User: What surface does this nanobody cover on its target, a carboxymuconolactone decarboxylase family protein from a candidate division WS1 bacterium?

Target: MSDCERNDVRKELSALAKMTKQLAEEVPAMQAAFTNFMGECLCDGVLSLKIRELVCIGAAVAKSCKPCIVAHVSKALAAGANRAEIIEAGYMGVLMGGGPGFIYMQYLLEALDELDK

Starting nanobody: QVQLVESGGGLVQAGDSLRLSCAASGRTFSAIILGWFRQAPGKERERVASIIMRRGRIDYADSVKGRFTISRDNAKRTLYLQMNTLKPEDTAVYYCAALLEDYGLYWGQGTQVTVSS

Modelled complex:
Amino acid sequence: MSDCERNDVRKELSALAKMTKQLAEEVPAMQAAFTNFMGECLCDGVLSLKIRELVCIGAAVAKSCKPCIVAHVSKALAAGANRAEIIEAGYMGVLMGGGPGFIYMQYLLEALDELDK
Amino acid sequence: QVQLVESGGGLVQAGDSLRLSCAASGRTFSAIILGWFRQAPGKERERVASIIMRRGRIDYADSVKGRFTISRDNAKRTLYLQMNTLKPEDTAVYYCAALLEDYGLYWGQGTQVTVSS
């Protein structure tokens, strides 16, 4: 794949980071509350962080949310998930999301290609 | 751009210790997760140890608990893995990884650790 195609994944992540910073400046109380909630969800608990991120991938695919898919693939890899686990988690989103979920699997594969070692 | 460079690998005997280092270069970065991963020939890559920066939580793979210690030195922008009581099954290429605030995931080139019986 060309550098231009790989740049799309990293551009998506960069745009999310930029938006998050801006919201923290404009609506600090609500953004801080959301960040704290996310931090409590995305740590080890009864389900490991790896499993929680895989659940989020399935949800992101079912919701047809491209930036969600990219961000959670990145987080799942960092939490120790491998390519096969991530693809299977995505297919649970296909089951629950139907055709739109299936189409959004392309973004999961693109994120893996760019972000996995 | 962020570069991660591992060092400290080598050939050692079972029971020996090694200390791996991962130096970050480039622009100052804020990390969400810092971690060490390893991949033995013909095996899936596995997470060895990680730090979730928000809460300072440290997680270890069961196979290394009590033997390996992850740590970092913020002033030197360096992540460490102290590996004690090495076993032949610890033989692998060891990678450091950083999940940054933009949800970008960055990998080092890897350093070989070989433990002979």

Advisor: A mostly helical one. CDR3 lies against target L16 and A71 to A78, with R10 alongside. CDR2 reaches the target's N36 to L49 stretch, and the framework meets its tail, L115 to K117. Numbering is sequential along each chain, not an antibody scheme. All structures and binding effects here are computed, not measured. Each design is compared with the incumbent, the best so far.

User: The binder's D59, in CDR2, sits near the like-charged target D44. Verdict on D59L?

Advisor: Detrimental, by prediction. Leucine removes the apparent repulsion and packs against target D44, but a greasy group may be a poor neighbour for a carboxylate.

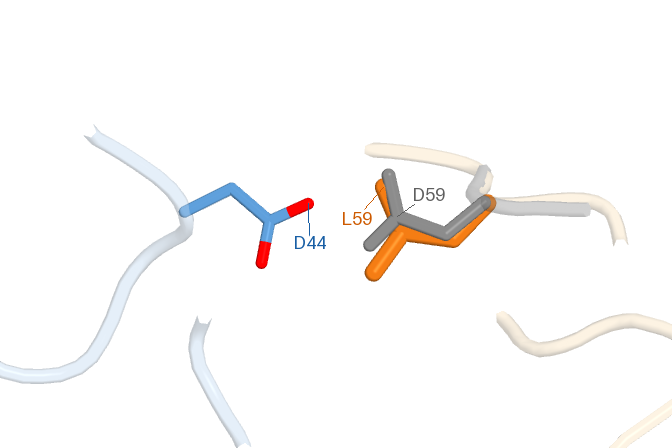
D59L beside target D44, with the old side chain gray, the new one orange and the target blue. Each close-up shows one of several predicted models, with close polar atoms joined by dashes; only those that persist from model to model count as bonds in the text.

User: L105, in CDR3, rests on target L77 and A78, and its backbone hydrogen-bonds to target R10. Rate L105E as positive, negative or null for affinity.

Advisor: Strongly negative, most likely. No reliable pose emerges, plausibly because the change pushes a charge into a nonpolar patch.

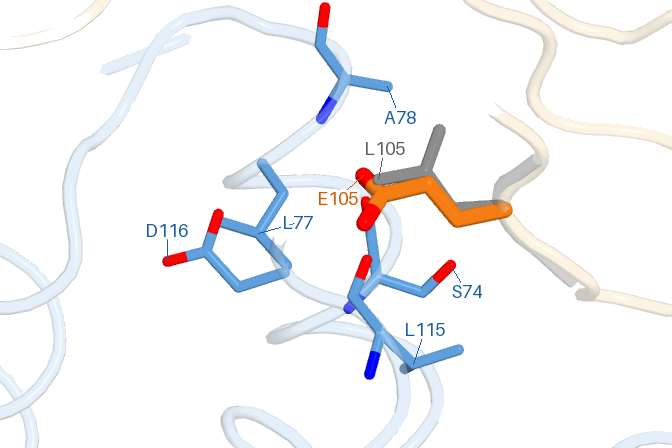
L105E laid onto the earlier pose, near target L77, A78 and L115.

User: Choose one label for L105F, at that same contact with target L77 and A78: beneficial, detrimental or neutral.

Advisor: Highly detrimental in the model, which cannot place the binder with confidence. Phenylalanine is nonpolar, but its ring may be too bulky here.

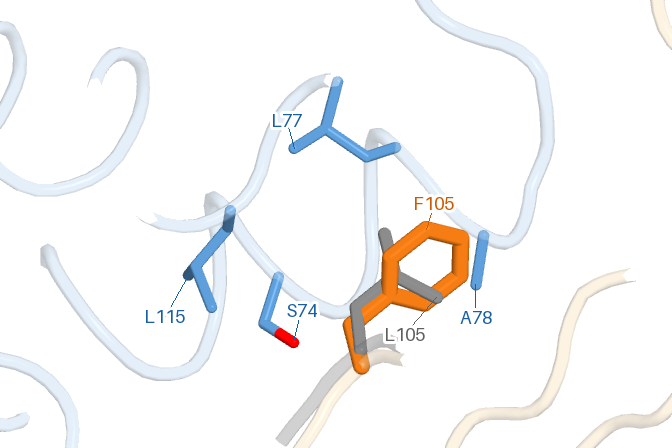
L105F overlaid on the earlier pose, with target S74, L77, A78 and L115.

User: L99, also in CDR3, lies against target S74, K75 and A78. What's L99I likely to do to binding?

Advisor: Likely diminish it greatly, leaving the pose uncertain. Isoleucine matches leucine in size but branches nearer the backbone, so shape seems to matter against this helix.

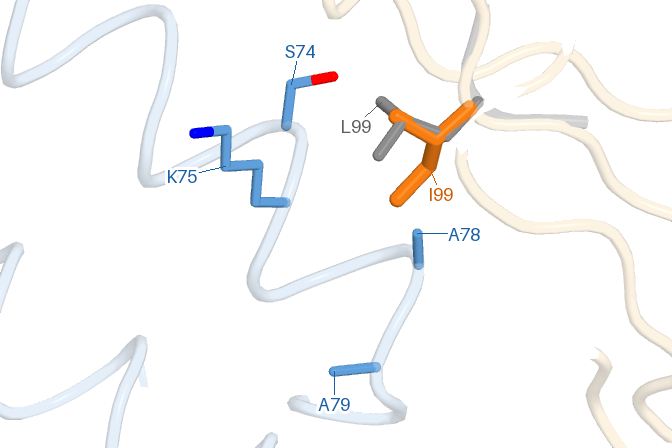
L99I superimposed on the earlier pose, beside target S74, K75 and A78.

User: CDR3's D102 only grazes target L13 and A17. What is the expected affinity change for D102N?

Advisor: A large predicted decrease, with no dependable pose. Such faint contacts don't explain it, though the aspartate might help hold the loop's shape.

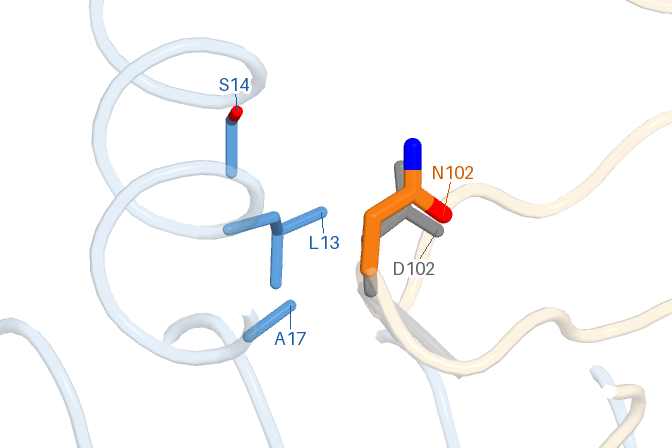
D102N near target L13, S14 and A17.

User: A31, in CDR1, has no stable contact with the target. Categorise A31D: affinity-enhancing, affinity-reducing or affinity-neutral.

Advisor: Affinity-neutral, as modelled. The aspartate finds no partner either, and the starting design remains the incumbent.

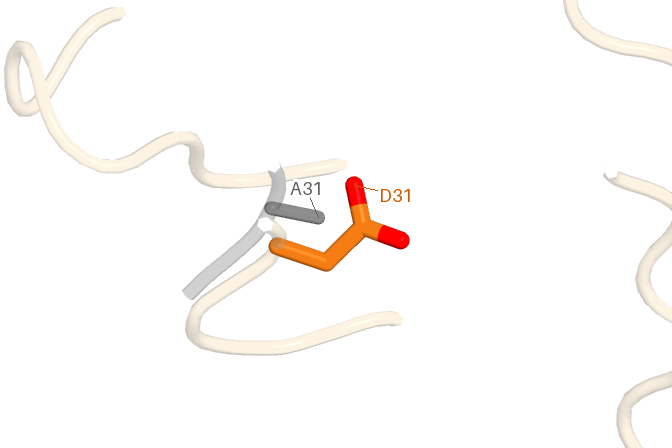
A31D, with no target residue close enough to draw.

User: Back to the binder's L105, on target L77 and A78. Verdict on L105V?

Advisor: Very detrimental, by prediction, again without a trustworthy pose. Valine may be too short. Taken with glutamate and phenylalanine, this suggests the site needs leucine's particular shape as well as its nonpolar character.

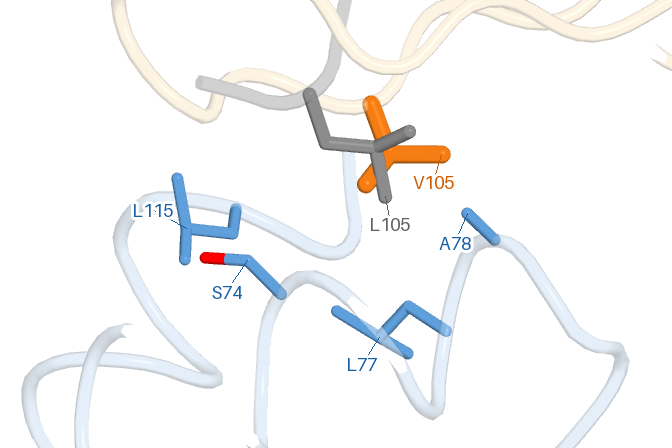
L105V with target S74, L77, A78 and L115.

User: In CDR2, I52 touches target L49, while R54 hydrogen-bonds to target N36 and lies against it and G39. How do I52L and R54G together rate for affinity?

Advisor: Negative, most likely. L52 keeps target L49 and adds C43, but G54 makes no lasting contact. Losing the arginine is a plausible cause, although the two changes aren't separated.

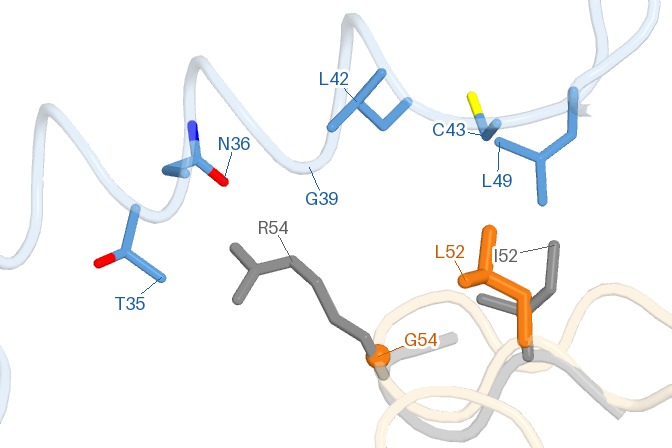
I52L and R54G near target N36, G39, C43 and L49.

User: Y106, in CDR3, just brushes target R10. Which label fits Y106V?

Advisor: Detrimental, in the prediction. Valine loses that touch, the L105 backbone loses its bond to target R10, and the binder's Y95 and G108 let go of target K117. The ring may brace this end of the loop.

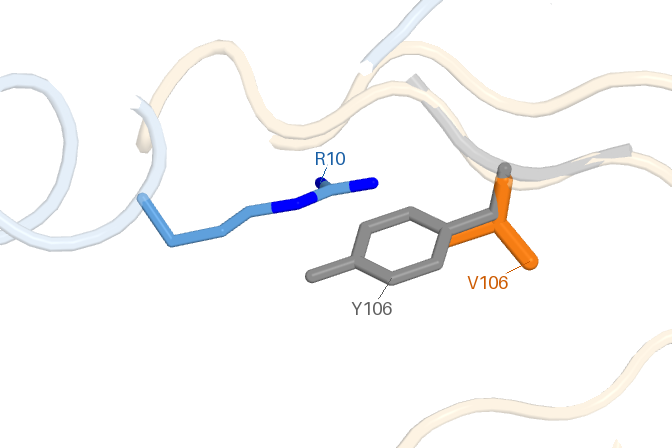
Y106V beside target R10.

User: CDR2's R57 rests on target D44 and hydrogen-bonds to its backbone. What's R57N likely to do?

Advisor: Likely enhance binding, and this design becomes the incumbent. Asparagine has no firm contact itself, and R54 stops packing on target N36. However, framework R47 now bonds to the backbone of target A79 and touches G80, so the gain may come from the binder settling differently.

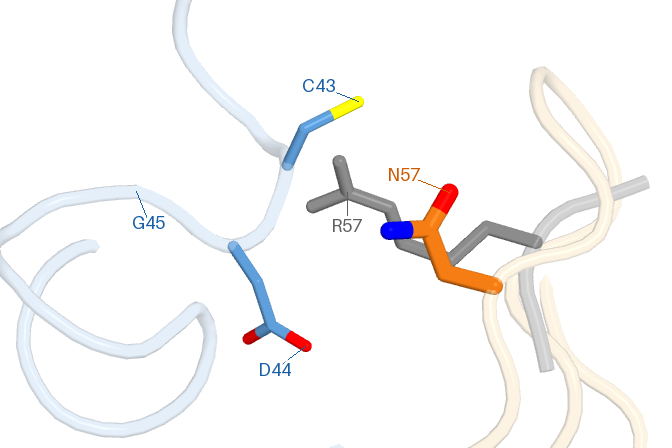
R57N near target C43, D44 and G45.

User: The binder's R54 now lies on target G39 and forms a salt bridge with E40. What affinity change is expected for R54I?

Advisor: A steep predicted decrease, with no convincing pose. Isoleucine offers neither the reach nor the polar tip that this part of the target appears to favor.

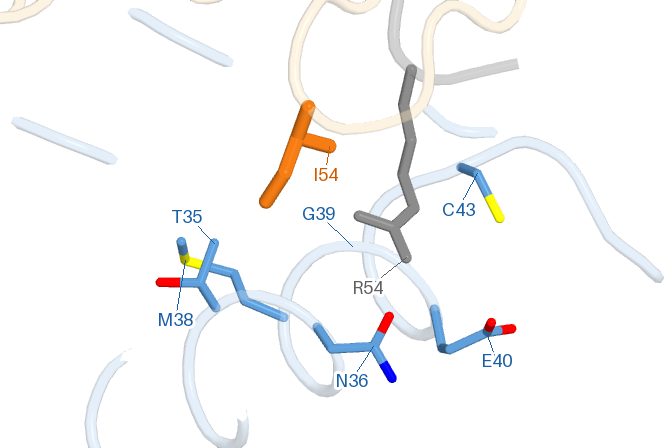
R54I among target N36, G39 and E40.

User: CDR3's Y103 packs against target L16, A71 and K75, with a backbone bond to S74. L99 touches target S74, K75 and A78. Categorise L99I plus Y103T.

Advisor: Strongly affinity-reducing, as modelled, and the pose is unresolved. L99I does this alone in the starting design, so all we learn about threonine is that it offers no rescue.

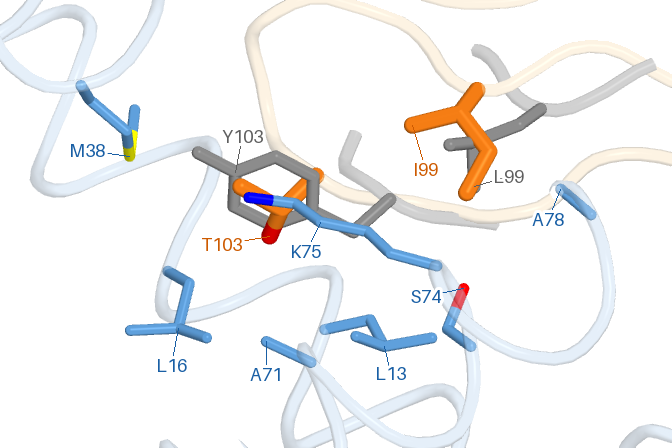
L99I and Y103T with target L16, A71, S74, K75 and A78.

User: G104, in CDR3, makes glancing contact with target R10, L13 and S74. Verdict on G104D?

Advisor: Beneficial, by prediction, and it is carried forward with R57N. Aspartate forms salt bridges with target R6 and R10 and packs on L13. The binder's Y103 gains a hydrogen bond to target K75, while L105 slips off target A78. The new side chain probably reaches polar partners that glycine leaves unused.

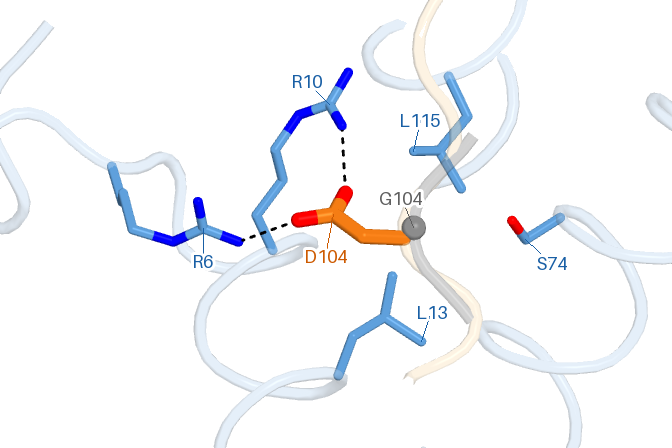
G104D with target R6, R10 and L13.

User: CDR1's I33 rests on target A78, and D104 pairs with target R6 and R10. Rate I33Q with D104N.

Advisor: Null, most likely, so neither is kept. Q33 stays on target A78 and bonds to its backbone. N104 gives up the salt bridges but hydrogen-bonds to target R10 and still touches L13. The binder's I52 leaves target L49, and Y103 loses its bond to target K75. Either a neutral polar group suffices at 104, or the glutamine offsets a loss.

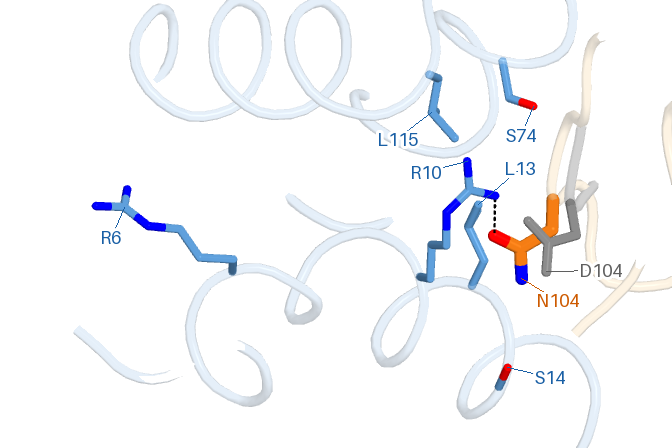
D104N with target R6, R10 and L13.

User: CDR1's I32 has no regular target contact, and N57 hardly reaches target D44. Choose a label for I32E with N57K.

Advisor: Beneficial, in the model, and both join the incumbent. K57 forms a salt bridge with target D44, while E32 only skims target K75. The binder's R47 loses its bond to target A79, and I52 leaves target L49. The salt bridge is the more obvious explanation, but neither change is tested alone, and the original arginine shows that positive charge isn't sufficient.

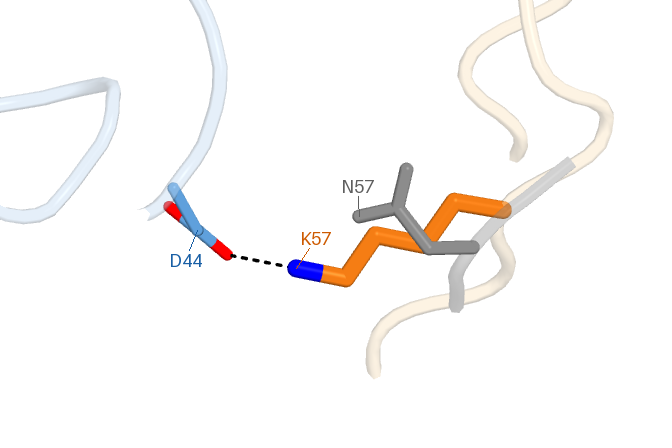
N57K beside target D44.

User: The binder's Y106 now lightly touches target R6 and R10. What's Y106H likely to do to binding?

Advisor: Likely nothing, so tyrosine stays. Histidine still grazes target R10, the binder's F37 picks up target G80, and D104 loses its bridge to target R6. Set against valine, this suggests that a flat ring is what counts.

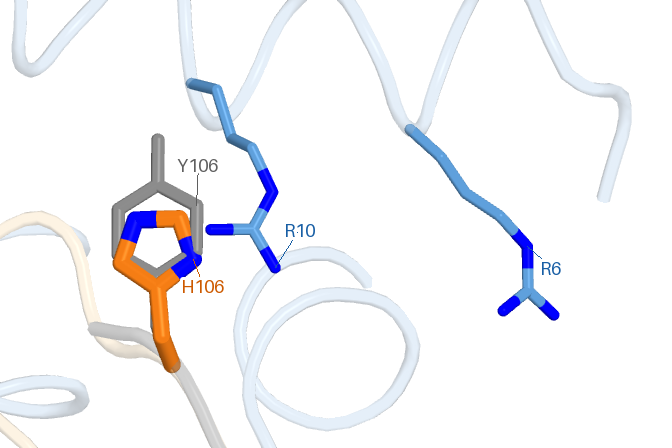
Y106H near target R6 and R10.

User: CDR2's R55 forms a salt bridge with target E40, and L99 sits on target S74, K75 and A78. What is the expected affinity change for R55D plus L99F?

Advisor: A large predicted decrease. F99 keeps the same partners, but D55 has none. Among other shifts, the binder's R54 leaves target G39 and Y95 leaves target K117. Aspartate may repel target E40, the ring may crowd the helix, or both.

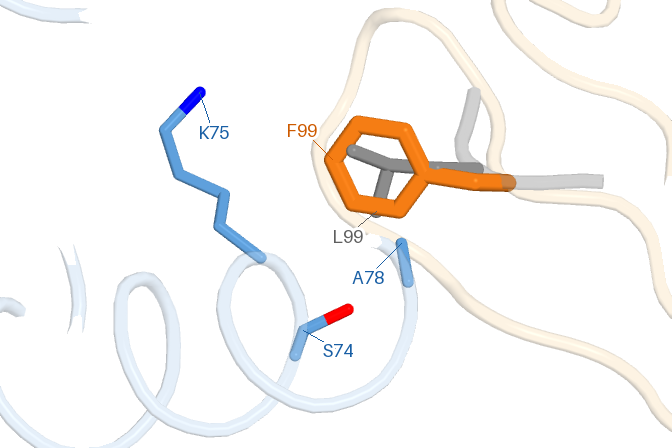
L99F against target S74, K75 and A78.

User: In the incumbent, R54 bonds to target N36 and touches G39, while Y103 covers target L16, A71 and K75. Categorise R54H with Y103V.

Advisor: Strongly affinity-reducing, by prediction. H54 makes no persistent contact. V103 keeps its backbone bond to target S74 but trades target L16 for L13, and the binder's L99 comes away from target S74 and K75. Both replacements are shorter and may fail to fill their sites, so the blame can't be divided.

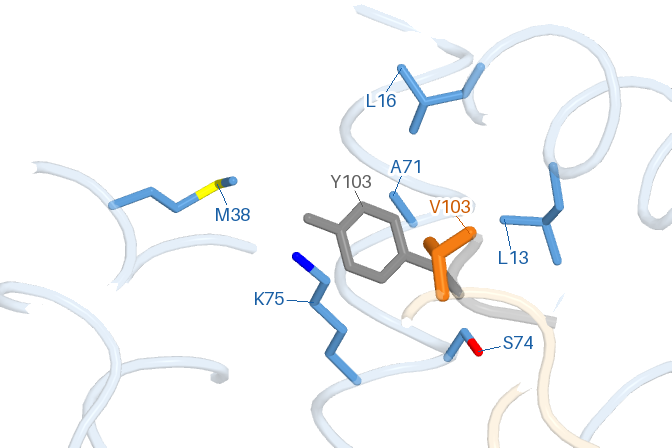
Y103V with target L13, L16, A71, S74 and K75.

User: R55 pairs with target E40 in the incumbent. Verdict on R55G?

Advisor: Neutral, as computed, so it isn't adopted. The bridge to target E40 disappears, K57 packs closer on target D44, and D104 loses its bridge to target R6. The E40 pairing therefore looks dispensable. That casts suspicion on L99F in the earlier pair, though aspartate at 55 could cost more than glycine.

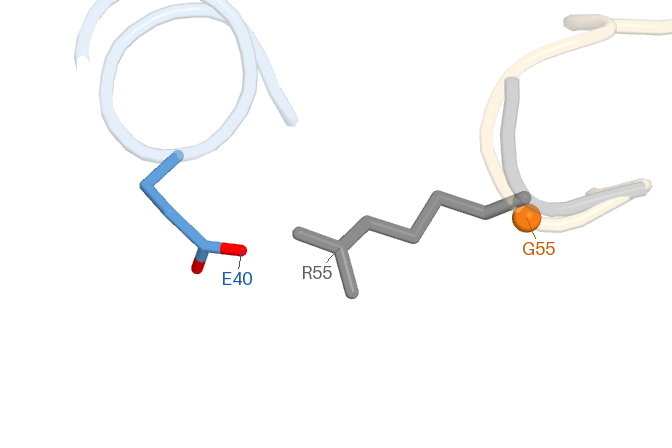
R55G near target E40.

User: Which design comes out best overall?

Advisor: The one carrying I32E, R57K (by way of asparagine) and G104D. It is predicted to bind far better than the start, with a confidently modelled interface.

Final nanobody: QVQLVESGGGLVQAGDSLRLSCAASGRTFSAEILGWFRQAPGKERERVASIIMRRGKIDYADSVKGRFTISRDNAKRTLYLQMNTLKPEDTAVYYCAALLEDYDLYWGQGTQVTVSS

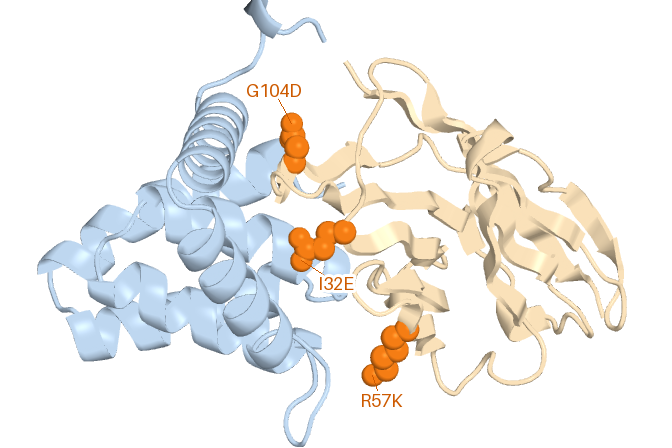
The final complex, with the target pale blue, the binder pale orange and side chains that differ from the start as orange spheres.

User: So what does this target want from a binder?

Advisor: The predictions favor a closely fitted CDR3: leucine at 99 against target S74, K75 and A78, and leucine at 105 against target L77 and L115. Tyrosine at 103 spans target L16, A71 and K75, though it is never changed alone. They also favor keeping D102, a ring at 106, and aspartate or possibly asparagine at 104, facing target R10.

In CDR2 they favor arginine at 54, by target N36 and G39, and probably lysine at 57, opposite target D44. The binder's R45, Y95, W107 and G108 hold the target's tail in the model, but go untested.

They argue against reshaping either leucine, even conservatively, against shortening R54, and against swapping D59 for leucine merely to remove a like charge. Binder positions 31 and 55 look more forgiving, accepting aspartate and glycine respectively.